Mutations in a minibinder against a MABP domain-containing protein

The target was a MABP domain-containing protein from Virgisporangium aurantiacum, possibly a single domain of it: MESSLIPSAGWETTMTAVSDIMILDPSSTPYVYPPDPRYTRIAVDLNQGAGGKYIFAAYLRDEGTPIRGLFVSVQSDAEPHVPPGFTVLNVDLNQGAGGSYVYLCYTRDTDAGDPVNDLTVVAGDNEDPPLPDGWKLVPGDLNAGAGGAYVYFIYR

The starting design was a 63-residue minibinder: QSLRRRIKKAAEQLFYEGALKAEDGRDAAKIYRLYNAVANDRSSSDEELLRKFEAVNRAVAAL

Co-folded model of the target and the binder:
């Protein structure tokens, strides 16, 4: 019997795909937590080393078409430039550091790959961080140009 | 070591610049898939990594 409607103990370990990502930017909203409780906040400040504001990412599971590709765009221009079929989260993740604008971009196109099933952020002193088994790196240090820690999205 | 890092940086540049020239999202997604195979390859030989890189290069060239 396969049923996800009345689950038993142990059944909650089945991972479901990430279907949406949002950025919690206090310049746009007073919230440091998602206003929609279906989103899970990633509890790592994306704007480390820059003065002032905390920026967080949050993601939704299930409720839509899976995200299948992620990349970080690093630009000298404030206007985001992304490939066709990709969506940019139009919040500069490198606010206050000067220089480059850093955006998270994603696609739901099935040609991009397998669904993203989990998303988080790691920060540390290693440009090429060790990753937990099964996790993949999104290249693009979110703390670029600020010195100090390297901050990356990782997914599986 | 530094060769693998250079290959990955080159693939990233090929993806970004190449995919911006794609006519539709399916082409961009296919290039992304090939690039991601390079970017997240932590275990193959340098030769295998180079073959994956050449796949990115061919996909961009075919646009």
């Amino acid at each position: 019997m396969e049923s996800s409607l009345i689950p038993s103990a142990g059944w909650e370990t089945t991972m479901t795909a990430v279907s949406d990502i949002m950025i919690l930017d206090p310049s746009s909203t007073p919230y440091v937590y998602p206003p929609d409780p279906r989103y899970t906040r990633i509890a790592v400040d994306l704007n480390q080393g820059a003065g002032g504001k905390y920026i967080f990412a949050a993601y939704l599971r299930d409720e839509g078409t899976p995200i299948r590709g992620l990349f970080v765009s690093v630009q000298s221009d404030a206007e985001p430039h992304v490939p066709p079929g990709f969506t940019v989260l139009n919040v500069d993740l490198n606010q206050g550091a000067g220089g480059s604008y850093v955006y998270l971009c994603y696609t739901r196109d099935t040609d991009a790959g397998d669904p993203v099933n989990d998303l988080t952020v790691v920060a540390g002193d290693n440009e090429d961080p060790p990753l937990p088994d099964g996790w993949k790196l999104v290249p693009g240090d979110l703390n670029a140009g600020a010195g100090g820690a390297y901050v990356y999205f990782i997914y599986r | 070591q530094s060769l693998r890092r250079r290959i990955k940086k080159a693939a990233e540049q090929l993806f970004y610049e190449g995919a911006l020239k794609a006519e539709d999202g399916r082409d961009a997604a296919k290039i992304y898939r090939l690039y991601n195979a390079v970017a997240n390859d932590r275990s193959s030989s340098d030769e295998e990594l180079l073959r994956k890189f050449e796949a990115v290069n061919r996909a961009v060239a075919a646009l």

The target site combined a nonpolar patch around Phe71, Pro83 and Phe86, an acidic stretch at Asp109 and Asp111, and strands carrying Lys136, Leu137 and Tyr155. The binder's first helix met the patch through Phe15, Tyr16, Ala19 and Leu20. Its second helix ran from the acidic stretch to those strands, with binder Tyr32, Asn36 and Asn40 forming hydrogen bonds along the way.

All structures and binding effects described here were computed, and none was measured. Each step was made on the best design so far and compared with it, and mutations always refer to the binder.

The first step, L20W+R33L, ranked worse than the starting design. Binder Trp20 touched target His81, Val82 and Pro83, as leucine had, and binder Leu33 kept the arginine's contact with target Ala112. The larger ring gained no new partner, but the contacts did not show which mutation was responsible.

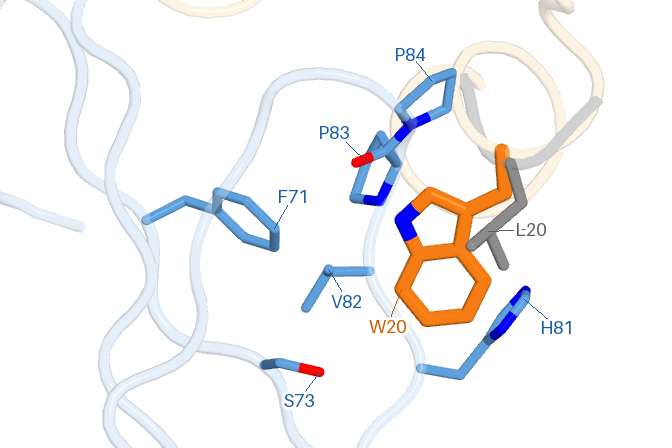
L20W is shown near target Phe71, His81, Val82 and Pro83, with the old side chain gray, the new one orange and target residues blue. Only one of the repeated predictions is pictured each time, with dashes for its possible hydrogen bonds; only those that persist from model to model count as bonds in the text.

A19V was predicted to be harmful. Valine still rested on target Pro83, and binder Tyr35 gained target Pro139, but binder Leu20 lost target His81 and Val82. The branched side chain may have nudged its neighbor away from that loop.

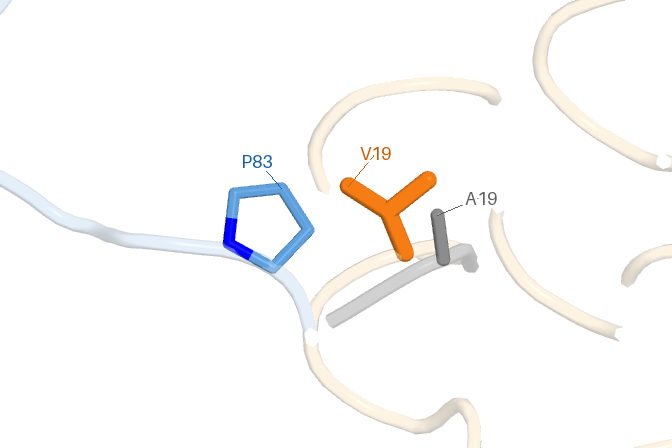
A19V is shown beside target Pro83.

K30N was far inferior by the score. Binder Lys30, in the second helix, had lain against target Asp111, and with asparagine the binder could not be placed reliably. A long, positive side chain may suit this acidic edge better than a short, neutral one.

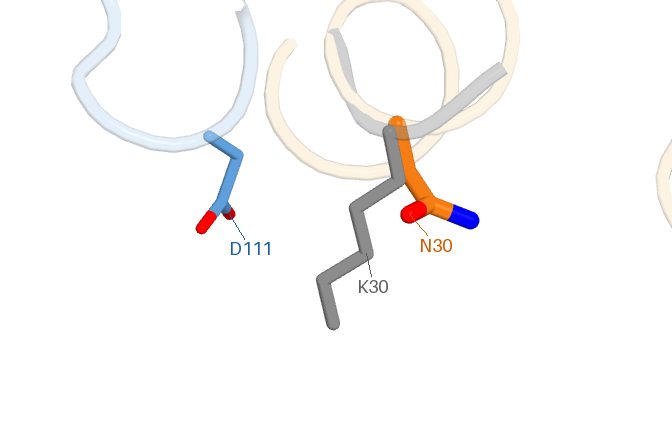
K30N is shown with target Asp111.

With Y16F+N36F, the modelled interface improved, and both mutations were carried forward. Binder Phe16 gave up the tyrosine's hydrogen bond to the target His81 backbone, stayed on Phe71 and reached Ser73. Binder Phe36 exchanged the asparagine's hydrogen bond to target Tyr155 for packing against Lys136, Pro139 and Tyr155, while binder Glu12 also met target Pro139. Broader nonpolar contact plausibly outweighed the lost bonds, although neither mutation was tested alone.

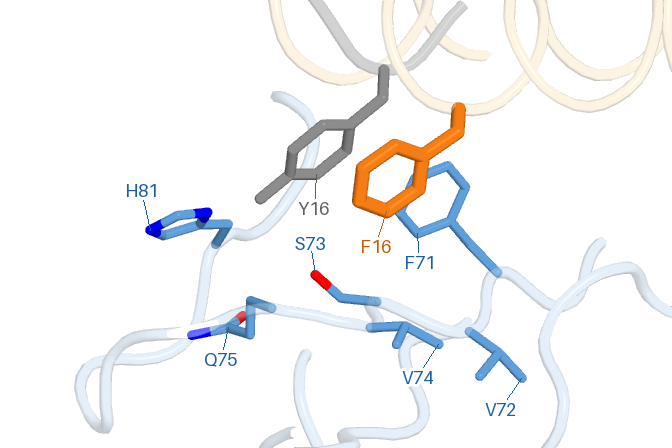
Y16F is shown among target Phe71, Ser73 and His81.

F15M was expected to enhance affinity, and it joined Y16F+N36F in the best design so far. Binder Phe15 had touched target Phe71, whereas methionine spanned both Phe71 and Pro139, perhaps because a flexible chain fitted between them more easily than a rigid ring. The gain came even though binder Arg42 lost its salt bridge to target Asp128 and its hydrogen bond to the Pro129 backbone.

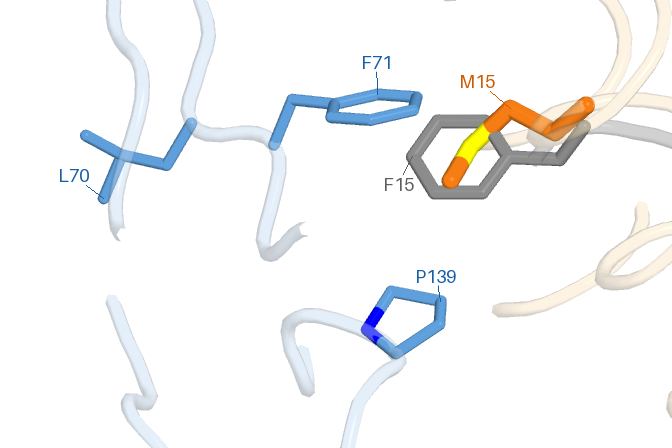
F15M is shown with target Leu70, Phe71 and Pro139.

K30N, tried on this new background, ranked far worse. The lysine's contact with target Asp111 disappeared, the asparagine found no lasting partner, and the binder sat differently on the target. The mutations gained in between had not made this substitution tolerable.

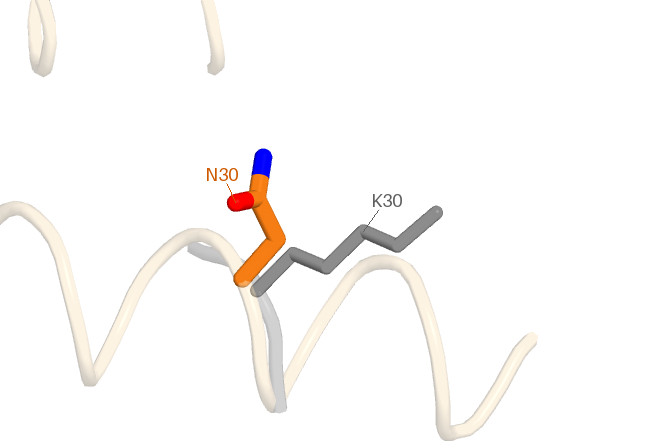
K30N is shown with the old binder superimposed on the new pose and no target residue near enough to draw.

R5G+Y32R was predicted to be very harmful. Binder Arg5 had formed a salt bridge with target Glu127. Binder Tyr32 had nestled among target Gly69, Leu70, Phe86 and Ala112 and hydrogen-bonded to the Leu70 backbone. Neither replacement held a stable contact, and the binder shifted position. Glycine can weaken a helix and arginine brings charge to a largely nonpolar spot, so either could have contributed.

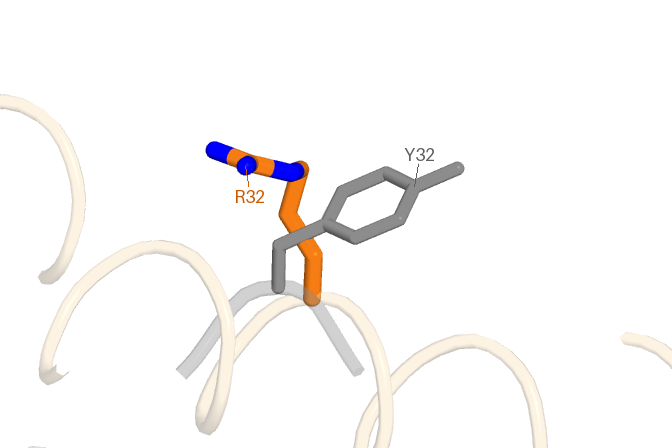
Y32R is shown with the old binder overlaid on the new pose and no target residue within drawing range.

L20I left the ranking about unchanged and was not kept. Isoleucine retained target Phe71, His81 and Pro83 but lost Val82, and binder Ala19 slipped off target Phe71. Those particular contacts appeared dispensable with a similar aliphatic side chain at binder position 20.

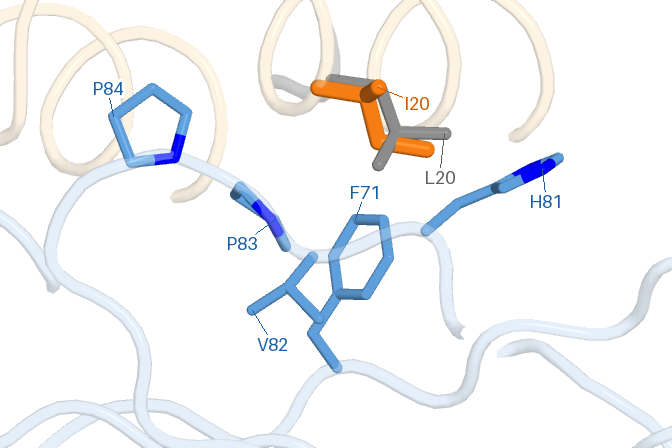
L20I is shown against target Phe71, His81, Val82 and Pro83.

With Y32E, the modelled interface deteriorated sharply. Glutamate preserved neither the tyrosine's packing nor its hydrogen bond to the target Leu70 backbone, and the binder adopted another pose. This single mutation showed that binder position 32 mattered in its own right, probably because a short carboxylate cannot fill a ring's space and is costly to bury.

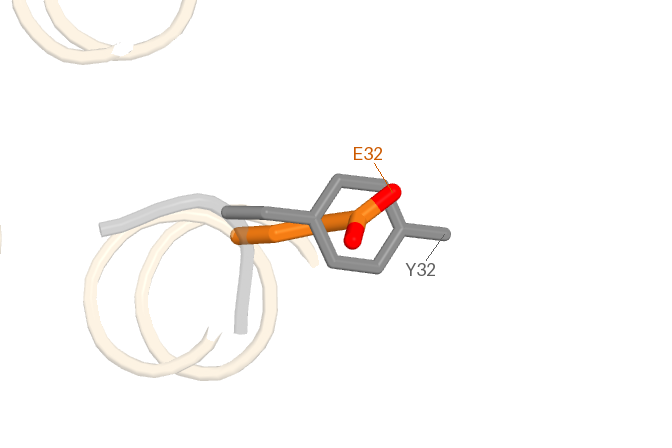
Y32E is shown with the old binder aligned to the new pose and no target residue close enough to appear.

A22Y was far inferior by the score. This binder loop position only grazed target Pro84, before and after. Binder Ala19 and Leu20 both lost target Phe71, while binder Arg42 regained its bonds to target Asp128 and Pro129. The bulky ring may have disturbed the end of the first helix, though its own contacts did not explain so large a drop.

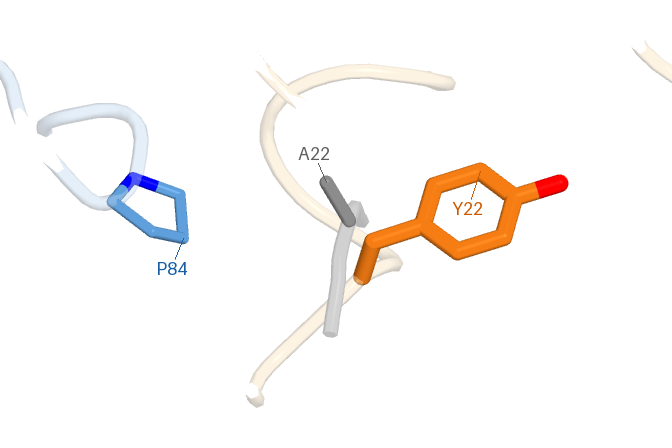
A22Y is shown near target Pro84.

A19M+F36S was expected to reduce affinity greatly. Binder Met19 added target Phe86 to the alanine's contacts, but binder Ser36 lost target Lys136 and Pro139 and scarcely reached Tyr155. Binder Lys9 lost its salt bridge to target Glu127, and binder Met15 and Leu20 lost some packing. New contacts from binder Arg33, Tyr35 and Asn40 did not compensate. Removing the ring at position 36 was a plausible cause, but so was crowding at position 19, where valine had already fared poorly.

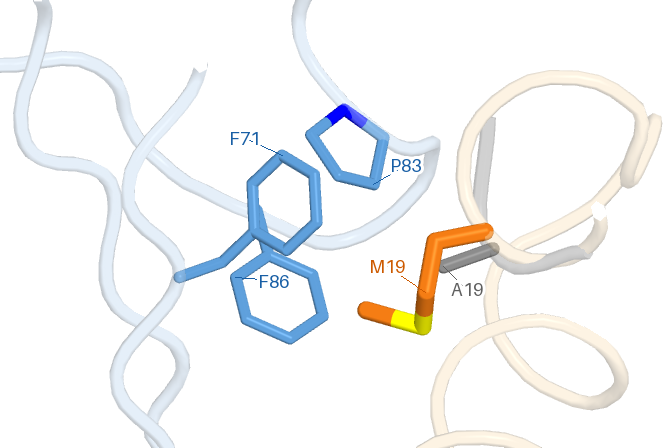
A19M is shown with target Phe71, Pro83 and Phe86.

L20V was predicted to be harmless but offered no clear gain, so leucine stayed. Like isoleucine, valine held target Phe71, His81 and Pro83 and let go of Val82. Among other shifts, binder Tyr32 gained target Phe71 as binder Ala19 lost it, and binder Arg42 recovered its polar bonds. Position 20 thus seemed to accept several aliphatic shapes.

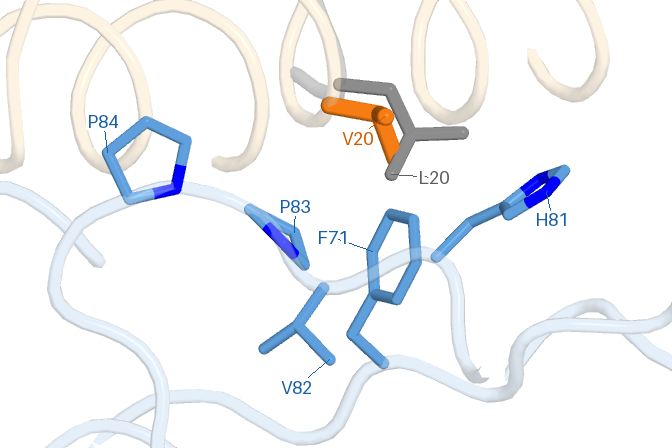
L20V is shown beside target Phe71, His81, Val82 and Pro83.

A29K ranked about level with the best design so far and was not adopted. Lysine kept the alanine's contacts with target Asp109, Asp111 and Ala112 and added salt bridges to both aspartates. Exposed salt bridges often yield little because water competes for the charges. Binder Arg33 also lost target Gly113, and binder Lys30 lost target Asp111, suggesting that the latter contact alone might not explain the earlier K30N results.

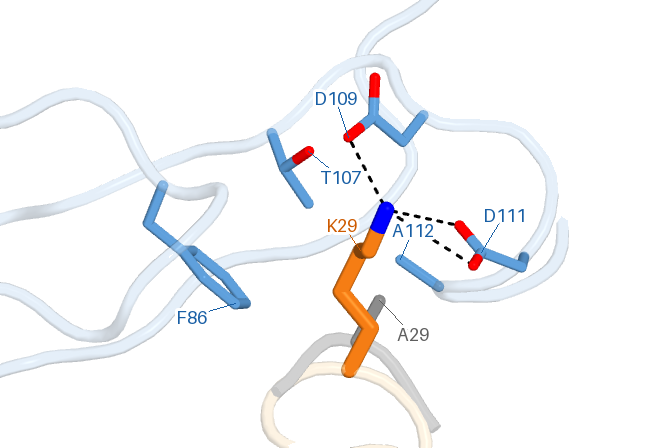
A29K is shown with target Asp109, Asp111 and Ala112.

N40Y ranked far worse. Binder Asn40 had leaned on target Lys136 and hydrogen-bonded to the Leu137 backbone, whereas the variant had no dependable docking position. A compact amide suits an exposed strand backbone, and tyrosine was probably too large to take its place.

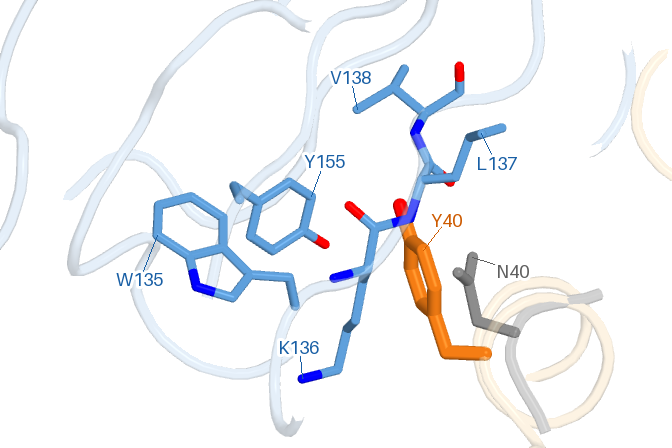
N40Y is shown on the earlier design's pose, near target Lys136, Leu137 and Tyr155.

After F36P, the modelled interface deteriorated severely. Proline kept none of the phenylalanine's packing against target Lys136, Pro139 and Tyr155, and binder Arg42 lost target Leu131. Like serine, proline was presumably too short to cover this surface, and it may also have distorted the second helix.

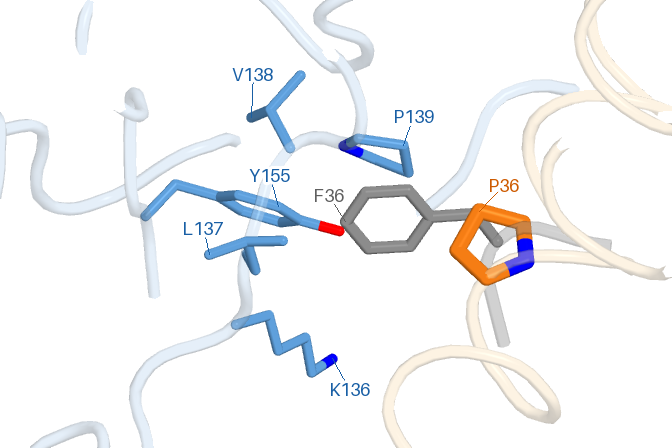
F36P is shown with target Lys136, Pro139 and Tyr155.

A29L+Y32E was predicted to be strongly harmful. Binder Ala29 had sat on the target's acidic stretch and binder Tyr32 against target Leu70 and Phe86, but the variant's placement was too uncertain to assign contacts. Because Y32E alone had caused a large drop, little could be learned about leucine at position 29.

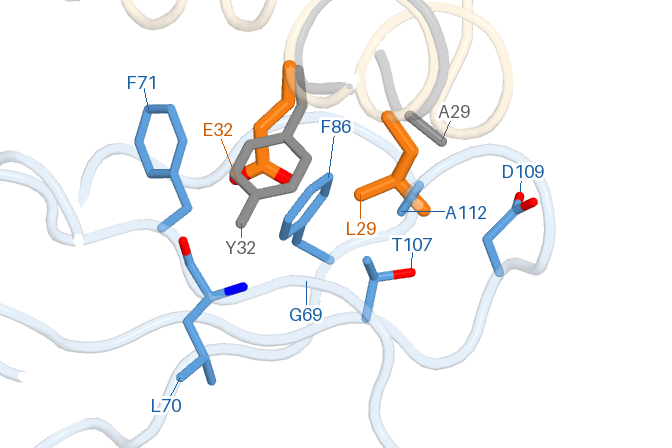
A29L+Y32E is shown on the earlier design's pose, with target Leu70, Phe86, Asp109 and Ala112.

R26D+Y32W was greatly inferior by the score, and no trustworthy binding geometry emerged. Binder Arg26 had only brushed target Asp109 and Asp111, but an aspartate there could repel them. Tryptophan at binder position 32 remained aromatic, yet was larger and lacked the tyrosine's hydroxyl, so it may have fitted poorly beside target Leu70. The two effects could not be separated.

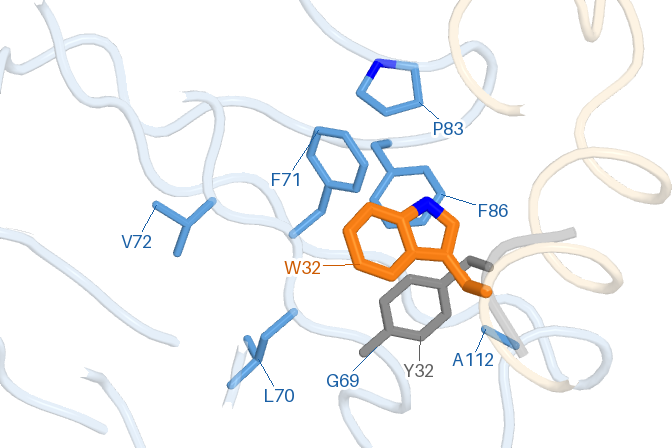
Y32W is shown on the earlier design's pose, among target Gly69, Leu70, Phe86 and Ala112.

A28L was expected to reduce affinity substantially. Binder Ala28 had rested against target Pro84, and with leucine the complex could not be modelled with confidence. The second helix probably approached this target loop too closely to accommodate much more than a methyl group.

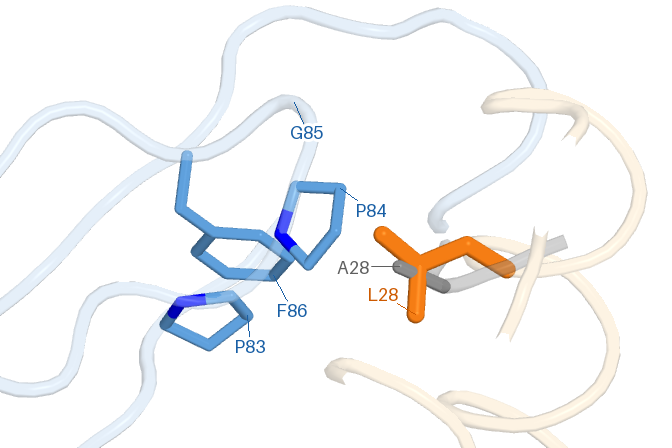
A28L is shown beside target Pro83, Pro84, Gly85 and Phe86.

The best design overall carried F15M+Y16F+N36F, ranked far better than the start and had a confidently predicted interface: QSLRRRIKKAAEQLMFEGALKAEDGRDAAKIYRLYFAVANDRSSSDEELLRKFEAVNRAVAAL

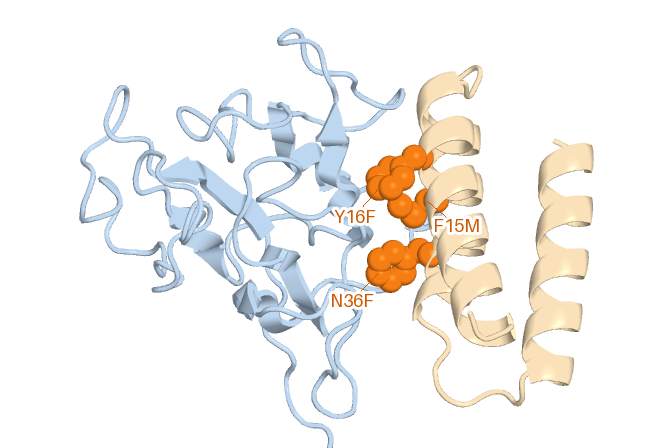
The whole final complex is shown with the target pale blue, the binder pale orange and the side chains that differ from the start as orange spheres.

Taken together, the predictions favored a binder that covered target Phe71, Pro83 and Pro139 with nonpolar side chains while keeping hydrogen bonds to the Leu70 and Leu137 backbones. On the binder's first helix, this meant flexible Met15, Phe16, small Ala19 and an aliphatic residue at position 20, where leucine, isoleucine and valine performed alike. On the second, it meant small Ala28, Lys30 beside the acidic stretch, Tyr32 for both packing and hydrogen bonding, aromatic Phe36 and the compact amide of Asn40. The benefit of binder Phe16 and Phe36 was established only as a pair.

The predictions disfavored added bulk at binder positions 19, 22, 28 and 40, charge in place of Tyr32, asparagine at position 30 and proline at position 36. Tryptophan at 20 or 32 and serine at 36 were also suspect, although each was tried only alongside another mutation. Extra salt bridges to the target's acidic stretch brought no clear predicted gain.